Learning a Binding Site One Substitution at a Time

The target is UPF0251 protein KKB31_06295, and the sequence shown may be only one domain of it. Its site combines helical residues I42, D46 and Y47, a second helical stretch from K71 to I82, and a loop at Y18, F19 and K20. It therefore offers greasy patches, aromatic rings and charges of both signs. The binder is an 86-residue minibinder that meets this site with its third and fourth helices.

Target sequence: MPRPCIRRRIRGNPSSHYFKPAGIPKRKLEESLLSEDEFEAIRLIDYENLPQEKAASRMQISQPTLSRILKSARNKLAEAIIKGKVIKIEKSN

Starting binder sequence: SYSEAELLRMVDEIIDRVAPYISPRTARNLRRRGRRAVRRGVPRMIELIPASYRIVRAFANEPESEEKKERMVEIASAFRGVLDDQ

Both the structures and the outcomes described here were computed, not measured at the bench. Each candidate was compared with the reference, the best design so far, which at first was the starting binder.

1. The first candidate carried three substitutions on helix 4 of the binder: E to K at position 67, K to R at position 69 and R to Q at position 80. My guess is that this trio weakens binding, so the reference stayed. In the reference, binder R80 formed a salt bridge with target D46, K69 lay against target Y47 with a hydrogen bond, and E67 only grazed S15. The candidate's placement was not predicted reliably, so its new contacts cannot be read. Glutamine has no charge to offer D46, which may have contributed, but the three effects cannot be separated.

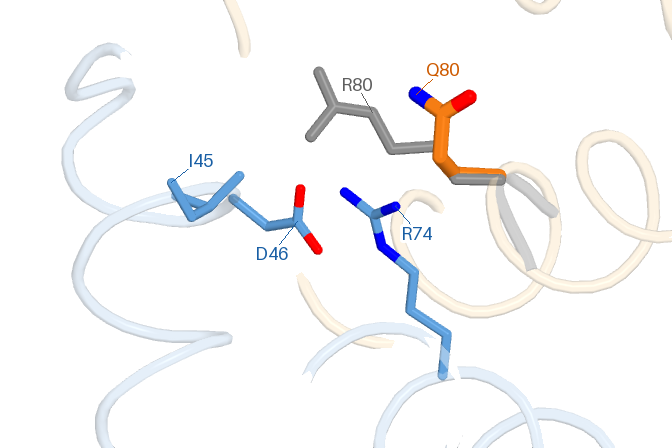
Close-up of R to Q at position 80, with the variant laid onto the earlier design's pose; the old side chain is gray, the new one orange, and target residues I45, D46 and R74 are blue. The close-ups each come from a single predicted structure, whose polar contacts are dashed; the text follows the consensus of the predictions, so the two can differ.

2. The next candidate had S to F at position 52, on helix 3. This substitution in the binder is expected to lower affinity for the target, and the reference was kept. Binder S52 made only slight contact with target I81. No trustworthy pose emerged for the phenylalanine, though its much greater bulk may have been hard to fit there.

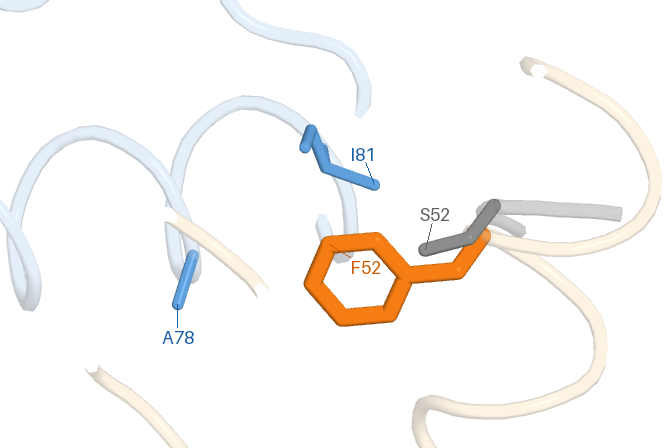
Close-up of S to F at position 52, with the variant laid onto the earlier design's pose, beside target residues A78 and I81.

3. Here the substitution was E to M at position 47, also on helix 3. The sequence containing it was predicted to bind the target more loosely, and the reference did not change. Binder E47 rested against target I82. Methionine would seem a natural partner for isoleucine, yet the model could not place this candidate with confidence, and the known contacts do not explain the loss.

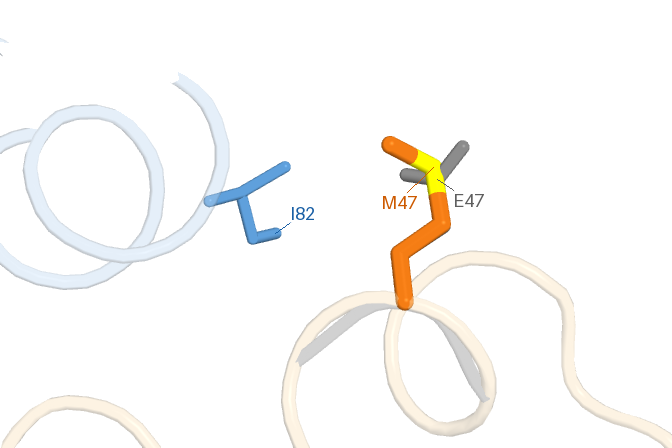
Close-up of E to M at position 47, with the variant laid onto the earlier design's pose, beside target residue I82.

4. This candidate had E to S at position 70, on helix 4. Under this substitution, binding to the target is predicted to be far better, and the candidate became the new reference. Binder E70 had hydrogen-bonded to target S15, including its backbone. The shorter S70 gave that up and only brushed Y47, while neighboring K69 lost its hydrogen bond to Y47. On contacts alone this looks like a loss, so they do not account for the gain.

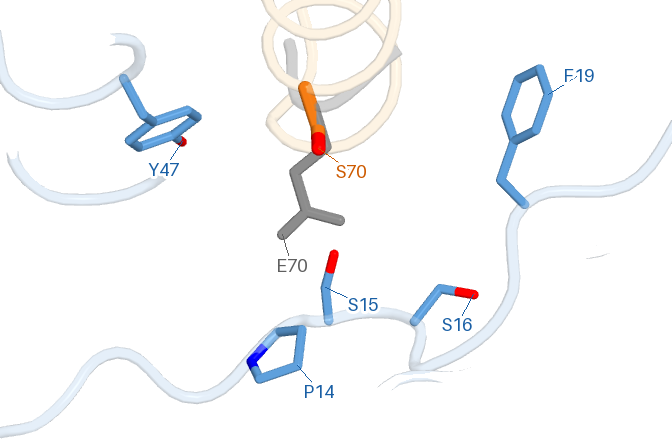
Close-up of E to S at position 70, with target residues P14, S15, S16, F19 and Y47.

5. Three helix 4 substitutions came together: S to Y at position 70, R to Y at position 71 and V to T at position 73. My guess is that this set weakens binding greatly; the reference remained. Before the change, binder R71 lay on target F19, V73 covered D46 and Y47, and S70 made little contact. The new arrangement could not be modelled reliably. Threonine is more polar than valine and may suit the Y47 ring less well, but no single substitution can be blamed.

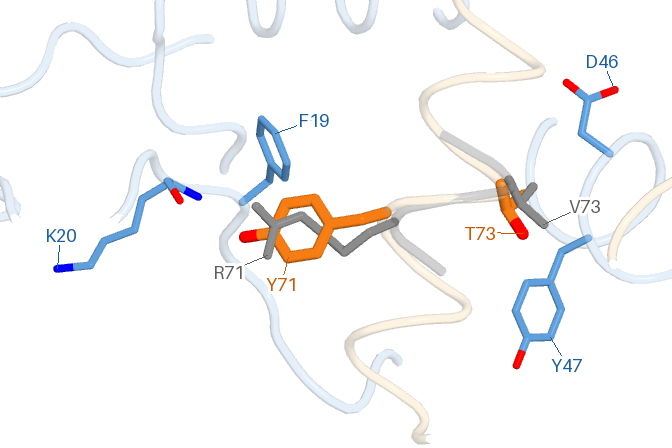
Close-up of R to Y at position 71 and V to T at position 73, with the variant laid onto the earlier design's pose, beside target residues F19, K20, D46 and Y47.

6. The substitution was A to I at position 78, on helix 4. In the binder it is expected to lower affinity for the target by a wide margin, so it was not carried forward. Binder A78 nestled against target L77 and A78. Isoleucine is just as greasy but larger, and the absence of a dependable pose suggests that there was little room for it.

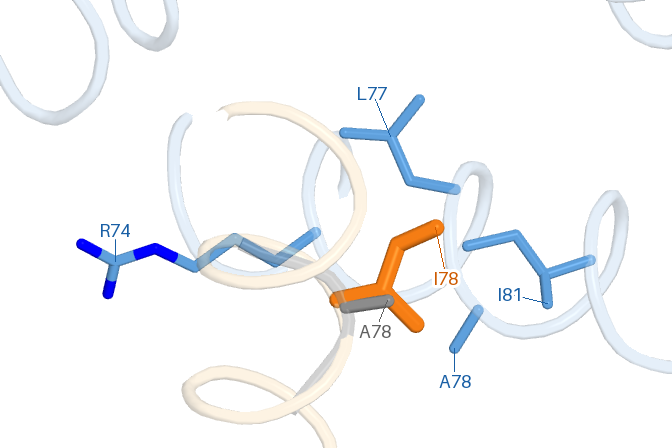
Close-up of A to I at position 78, with the variant laid onto the earlier design's pose, beside target residues R74, L77, A78 and I81.

7. This candidate had E to R at position 74, on helix 4. The sequence containing it was predicted to bind the target far more loosely, leaving the reference in place. Binder E74 had lain along target L77. The arginine's position was not resolved with confidence. Its positive charge may have been unwelcome, since the target's own R74 lies about one helical turn from L77.

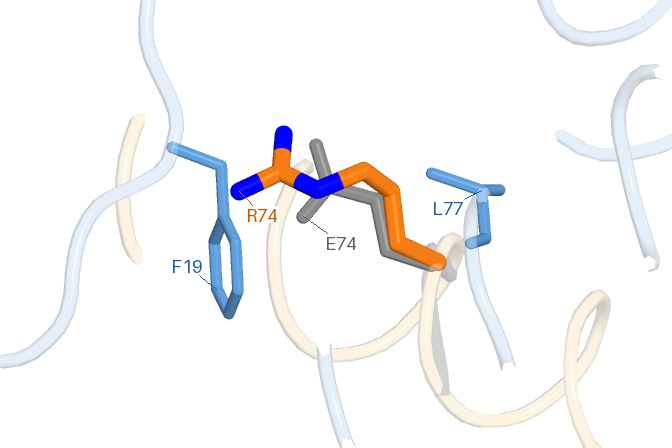
Close-up of E to R at position 74, with the variant laid onto the earlier design's pose, beside target residues F19 and L77.

8. Position 78 was altered again, this time from A to D. Under this substitution, binding to the target is predicted to be far worse, and the reference held. The small binder alanine had been touching target L77 and A78, both nonpolar. Aspartate would bring a charge to that greasy surface, a likely reason for the loss, although its pose was uncertain.

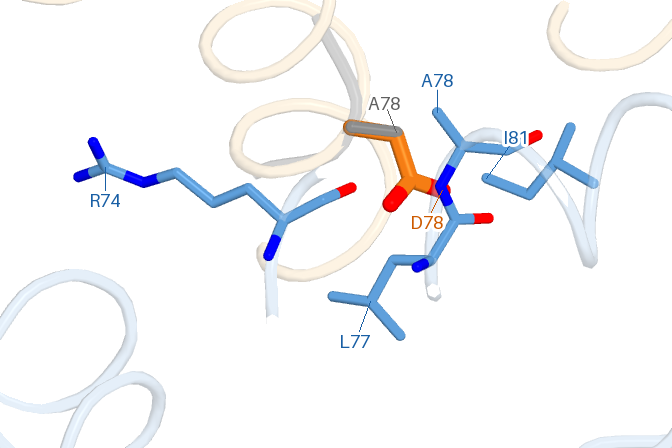
Close-up of A to D at position 78, with the variant laid onto the earlier design's pose, beside target residues R74, L77, A78 and I81.

9. This candidate combined A to G at position 51 on helix 3 with V to I at position 73 and S to A at position 77 on helix 4. My guess is that the combination weakens binding greatly, and the reference stood. This time the contacts could be read. Binder I73 still covered target D46 and Y47, but A77 no longer hydrogen-bonded to D46, G51 barely met I81, and R71 came away from F19. The lost polar contact may matter, though the substitutions were not tested apart.

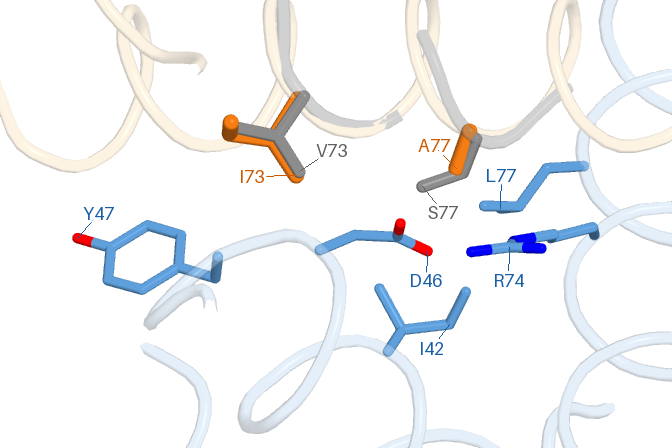
Close-up of S to A at position 77 and V to I at position 73, with target residues I42, D46, Y47, R74 and L77.

10. The substitution was K to E at position 69, on helix 4. In the binder it is expected to lower affinity for the target substantially, and the reference was retained. Binder K69 had lain against the ring of target Y47. No firm pose was found for E69, but a negative charge near Y47's neighbor D46 could plausibly be repelled.

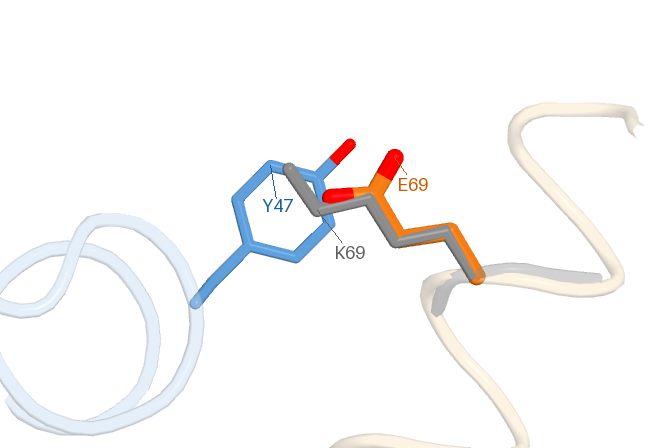
Close-up of K to E at position 69, with the variant laid onto the earlier design's pose, beside target residue Y47.

11. Three more helix 4 substitutions arrived together: E to F at position 74, R to K at position 80 and D to N at position 85. The sequence containing them was predicted to bind the target far more tightly, and all three passed into the new reference. Binder F74 now reached target Y18, F19, I42 and L77, where E74 had touched only L77. K80 kept the salt bridge with D46, whereas N85 lost the one with K71 and the hydrogen bond to N75. Binder R44 also settled on I82. The wider aromatic contact is a plausible source of the gain, but the trio was not separated.

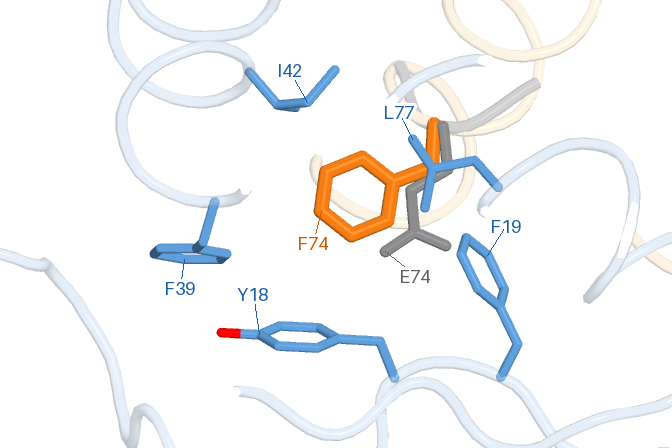
Close-up of E to F at position 74, with target residues Y18, F19, F39, I42 and L77.

12. This candidate joined E to Y at position 47 on helix 3 with R to F at position 71 and A to R at position 78 on helix 4. Under this set, binding to the target is predicted to be far worse; the reference was unchanged. Binder E47 had touched target I82, R71 had hydrogen-bonded to the backbone of Y18 and covered F19, and A78 had met L77 and A78. The new pose was unreliable. A long, charged arginine in place of the small alanine may have hurt, but the blame stays shared.

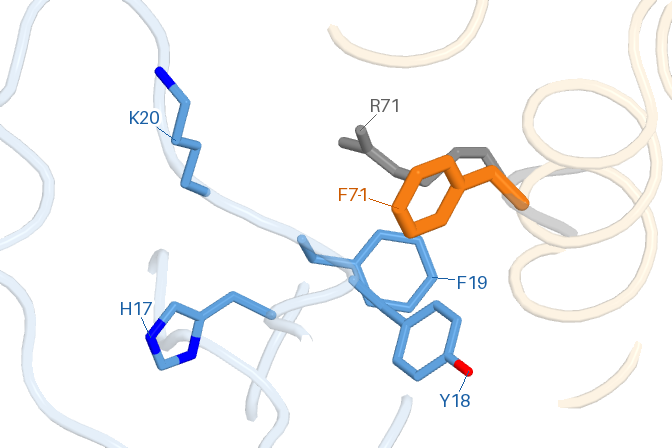
Close-up of R to F at position 71, with the variant laid onto the earlier design's pose, beside target residues H17, Y18, F19 and K20.

13. The substitutions were L to I at position 48 on helix 3, and S to F at position 70 and R to F at position 71 on helix 4. My guess is that this trio leaves binding about unchanged, so the reference was not replaced. Binder I48 kept its hold on target I81 and I82 and added A78. F70 gained F19, F39 and Y47, while F71 touched F19 and K20 but gave up the hydrogen bond to Y18. R44 also lost I82, so gains and losses may have roughly cancelled.

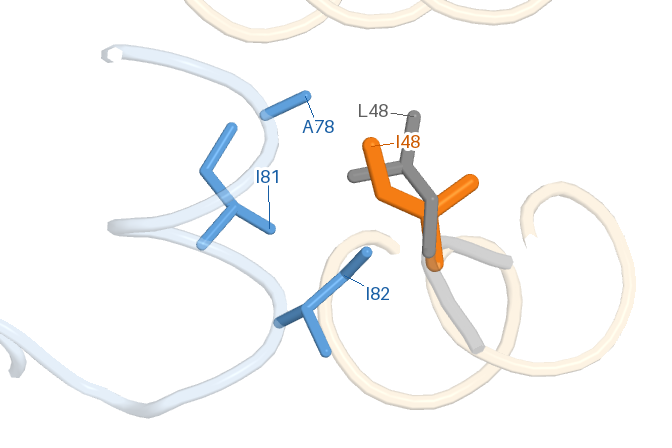
Close-up of L to I at position 48, with target residues A78, I81 and I82.

14. Here R to V at position 44 on helix 3 joined R to L at position 71 and F to M at position 74 on helix 4. In the binder, this combination is expected to leave affinity for the target about the same, and the reference stayed. Binder M74 held target F19 and L77 and added I6 and I81, but left Y18 and I42. L71 lost its link to Y18, and V44 barely met I82. Contacts from binder I55 and F59 to the target's R3 and P4 may have compensated.

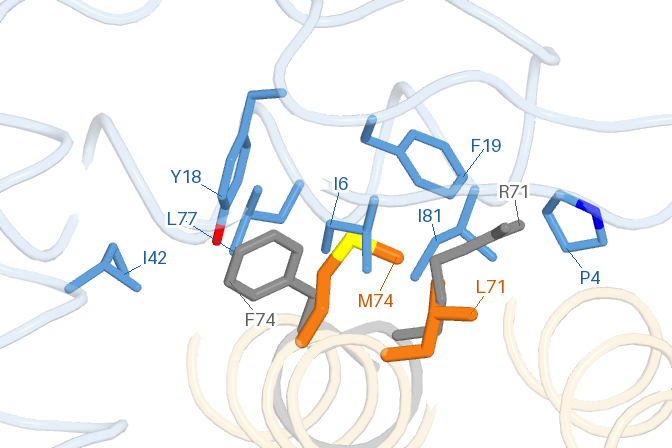
Close-up of F to M at position 74 and R to L at position 71, with target residues P4, I6, Y18, F19, I42, L77 and I81.

15. This candidate had E to L at position 47 on helix 3, plus A to I at position 78 and V to L at position 82 on helix 4. The sequence containing them was predicted to bind the target far more loosely, and none was kept. Binder E47 had met target I82, A78 had met L77 and A78, and V82 had only skimmed A78. The model gave no secure placement. The extra bulk at position 78 is again a likely problem, though not an isolated one here.

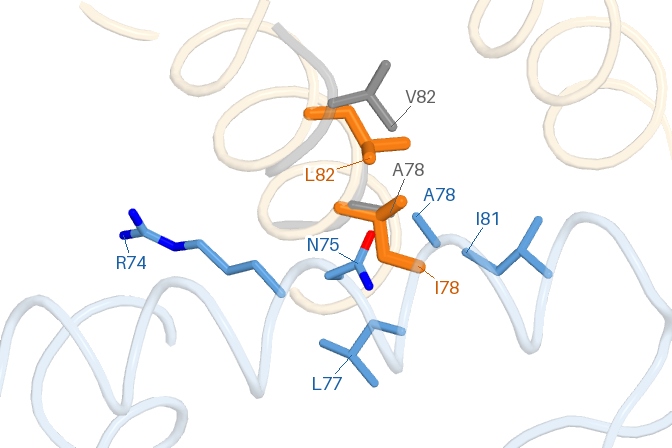
Close-up of A to I at position 78 and V to L at position 82, with the variant laid onto the earlier design's pose, beside target residues R74, N75, L77, A78 and I81.

16. The substitution was R to M at position 44, on helix 3. Under it, binding to the target is predicted to be about unaffected, and the reference was kept. Binder M44 still lay on target I82 but lost the hydrogen bond to N75, and R71 lost its own to the Y18 backbone. The retained greasy contact may have offset those losses.

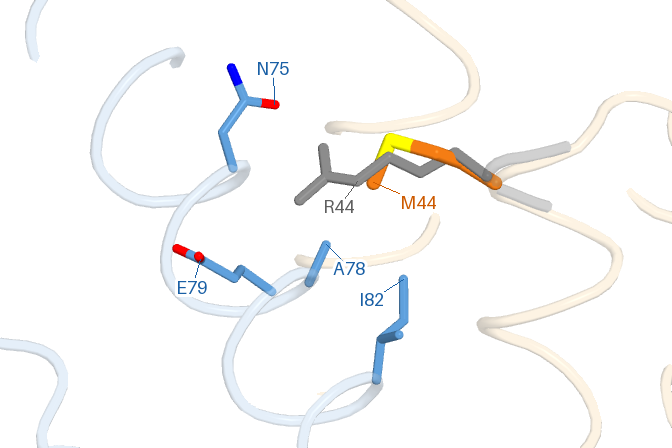
Close-up of R to M at position 44, with target residues N75, A78, E79 and I82.

The overall best was therefore the reference set by the eleventh candidate, which carries S70, F74, K80 and N85. It was predicted to be far better than the starting binder.

Final binder sequence: SYSEAELLRMVDEIIDRVAPYISPRTARNLRRRGRRAVRRGVPRMIELIPASYRIVRAFANEPESEEKKSRMVFIASAFKGVLDNQ

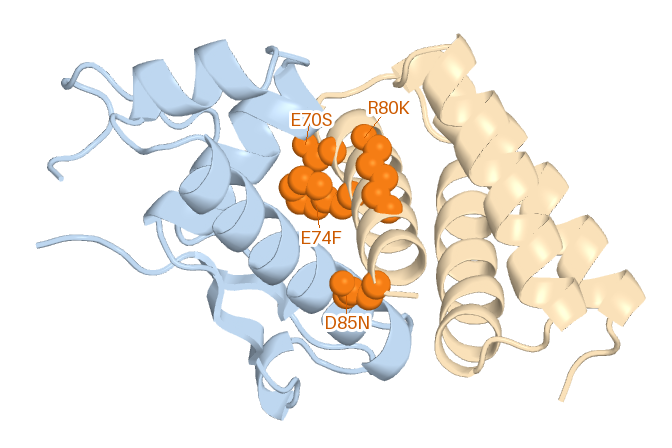
The whole final complex, with the target pale blue, the binder pale orange, and the side chains that differ from the start shown as orange spheres.

What does this target want from a binder? The predictions favor a fourth helix that carries most of the interface. Position 78 should stay small, because isoleucine and aspartate each failed there alone against target L77 and A78. Position 74 appears to want a large, greasy side chain reaching F19 and L77: phenylalanine came with a large gain, methionine held level in a combination, and arginine did badly. Position 70 is better as serine than glutamate. Lysine suits position 69 beside Y47, and glutamate there should be avoided.

Other lessons are less certain because the substitutions came in groups. A positive charge at position 80 facing D46, a hydrogen-bonding serine at position 77 and a greasy valine at position 73 all look worth keeping. Position 71 seems more forgiving, since phenylalanine and leucine each appeared in combinations that held level.

On helix 3, L48, A51 and I55 supply greasy contact to I81, and position 44 tolerates arginine or methionine beside I82. Keep position 52 small and position 47 as glutamate, even though the contacts do not show why methionine fares worse there.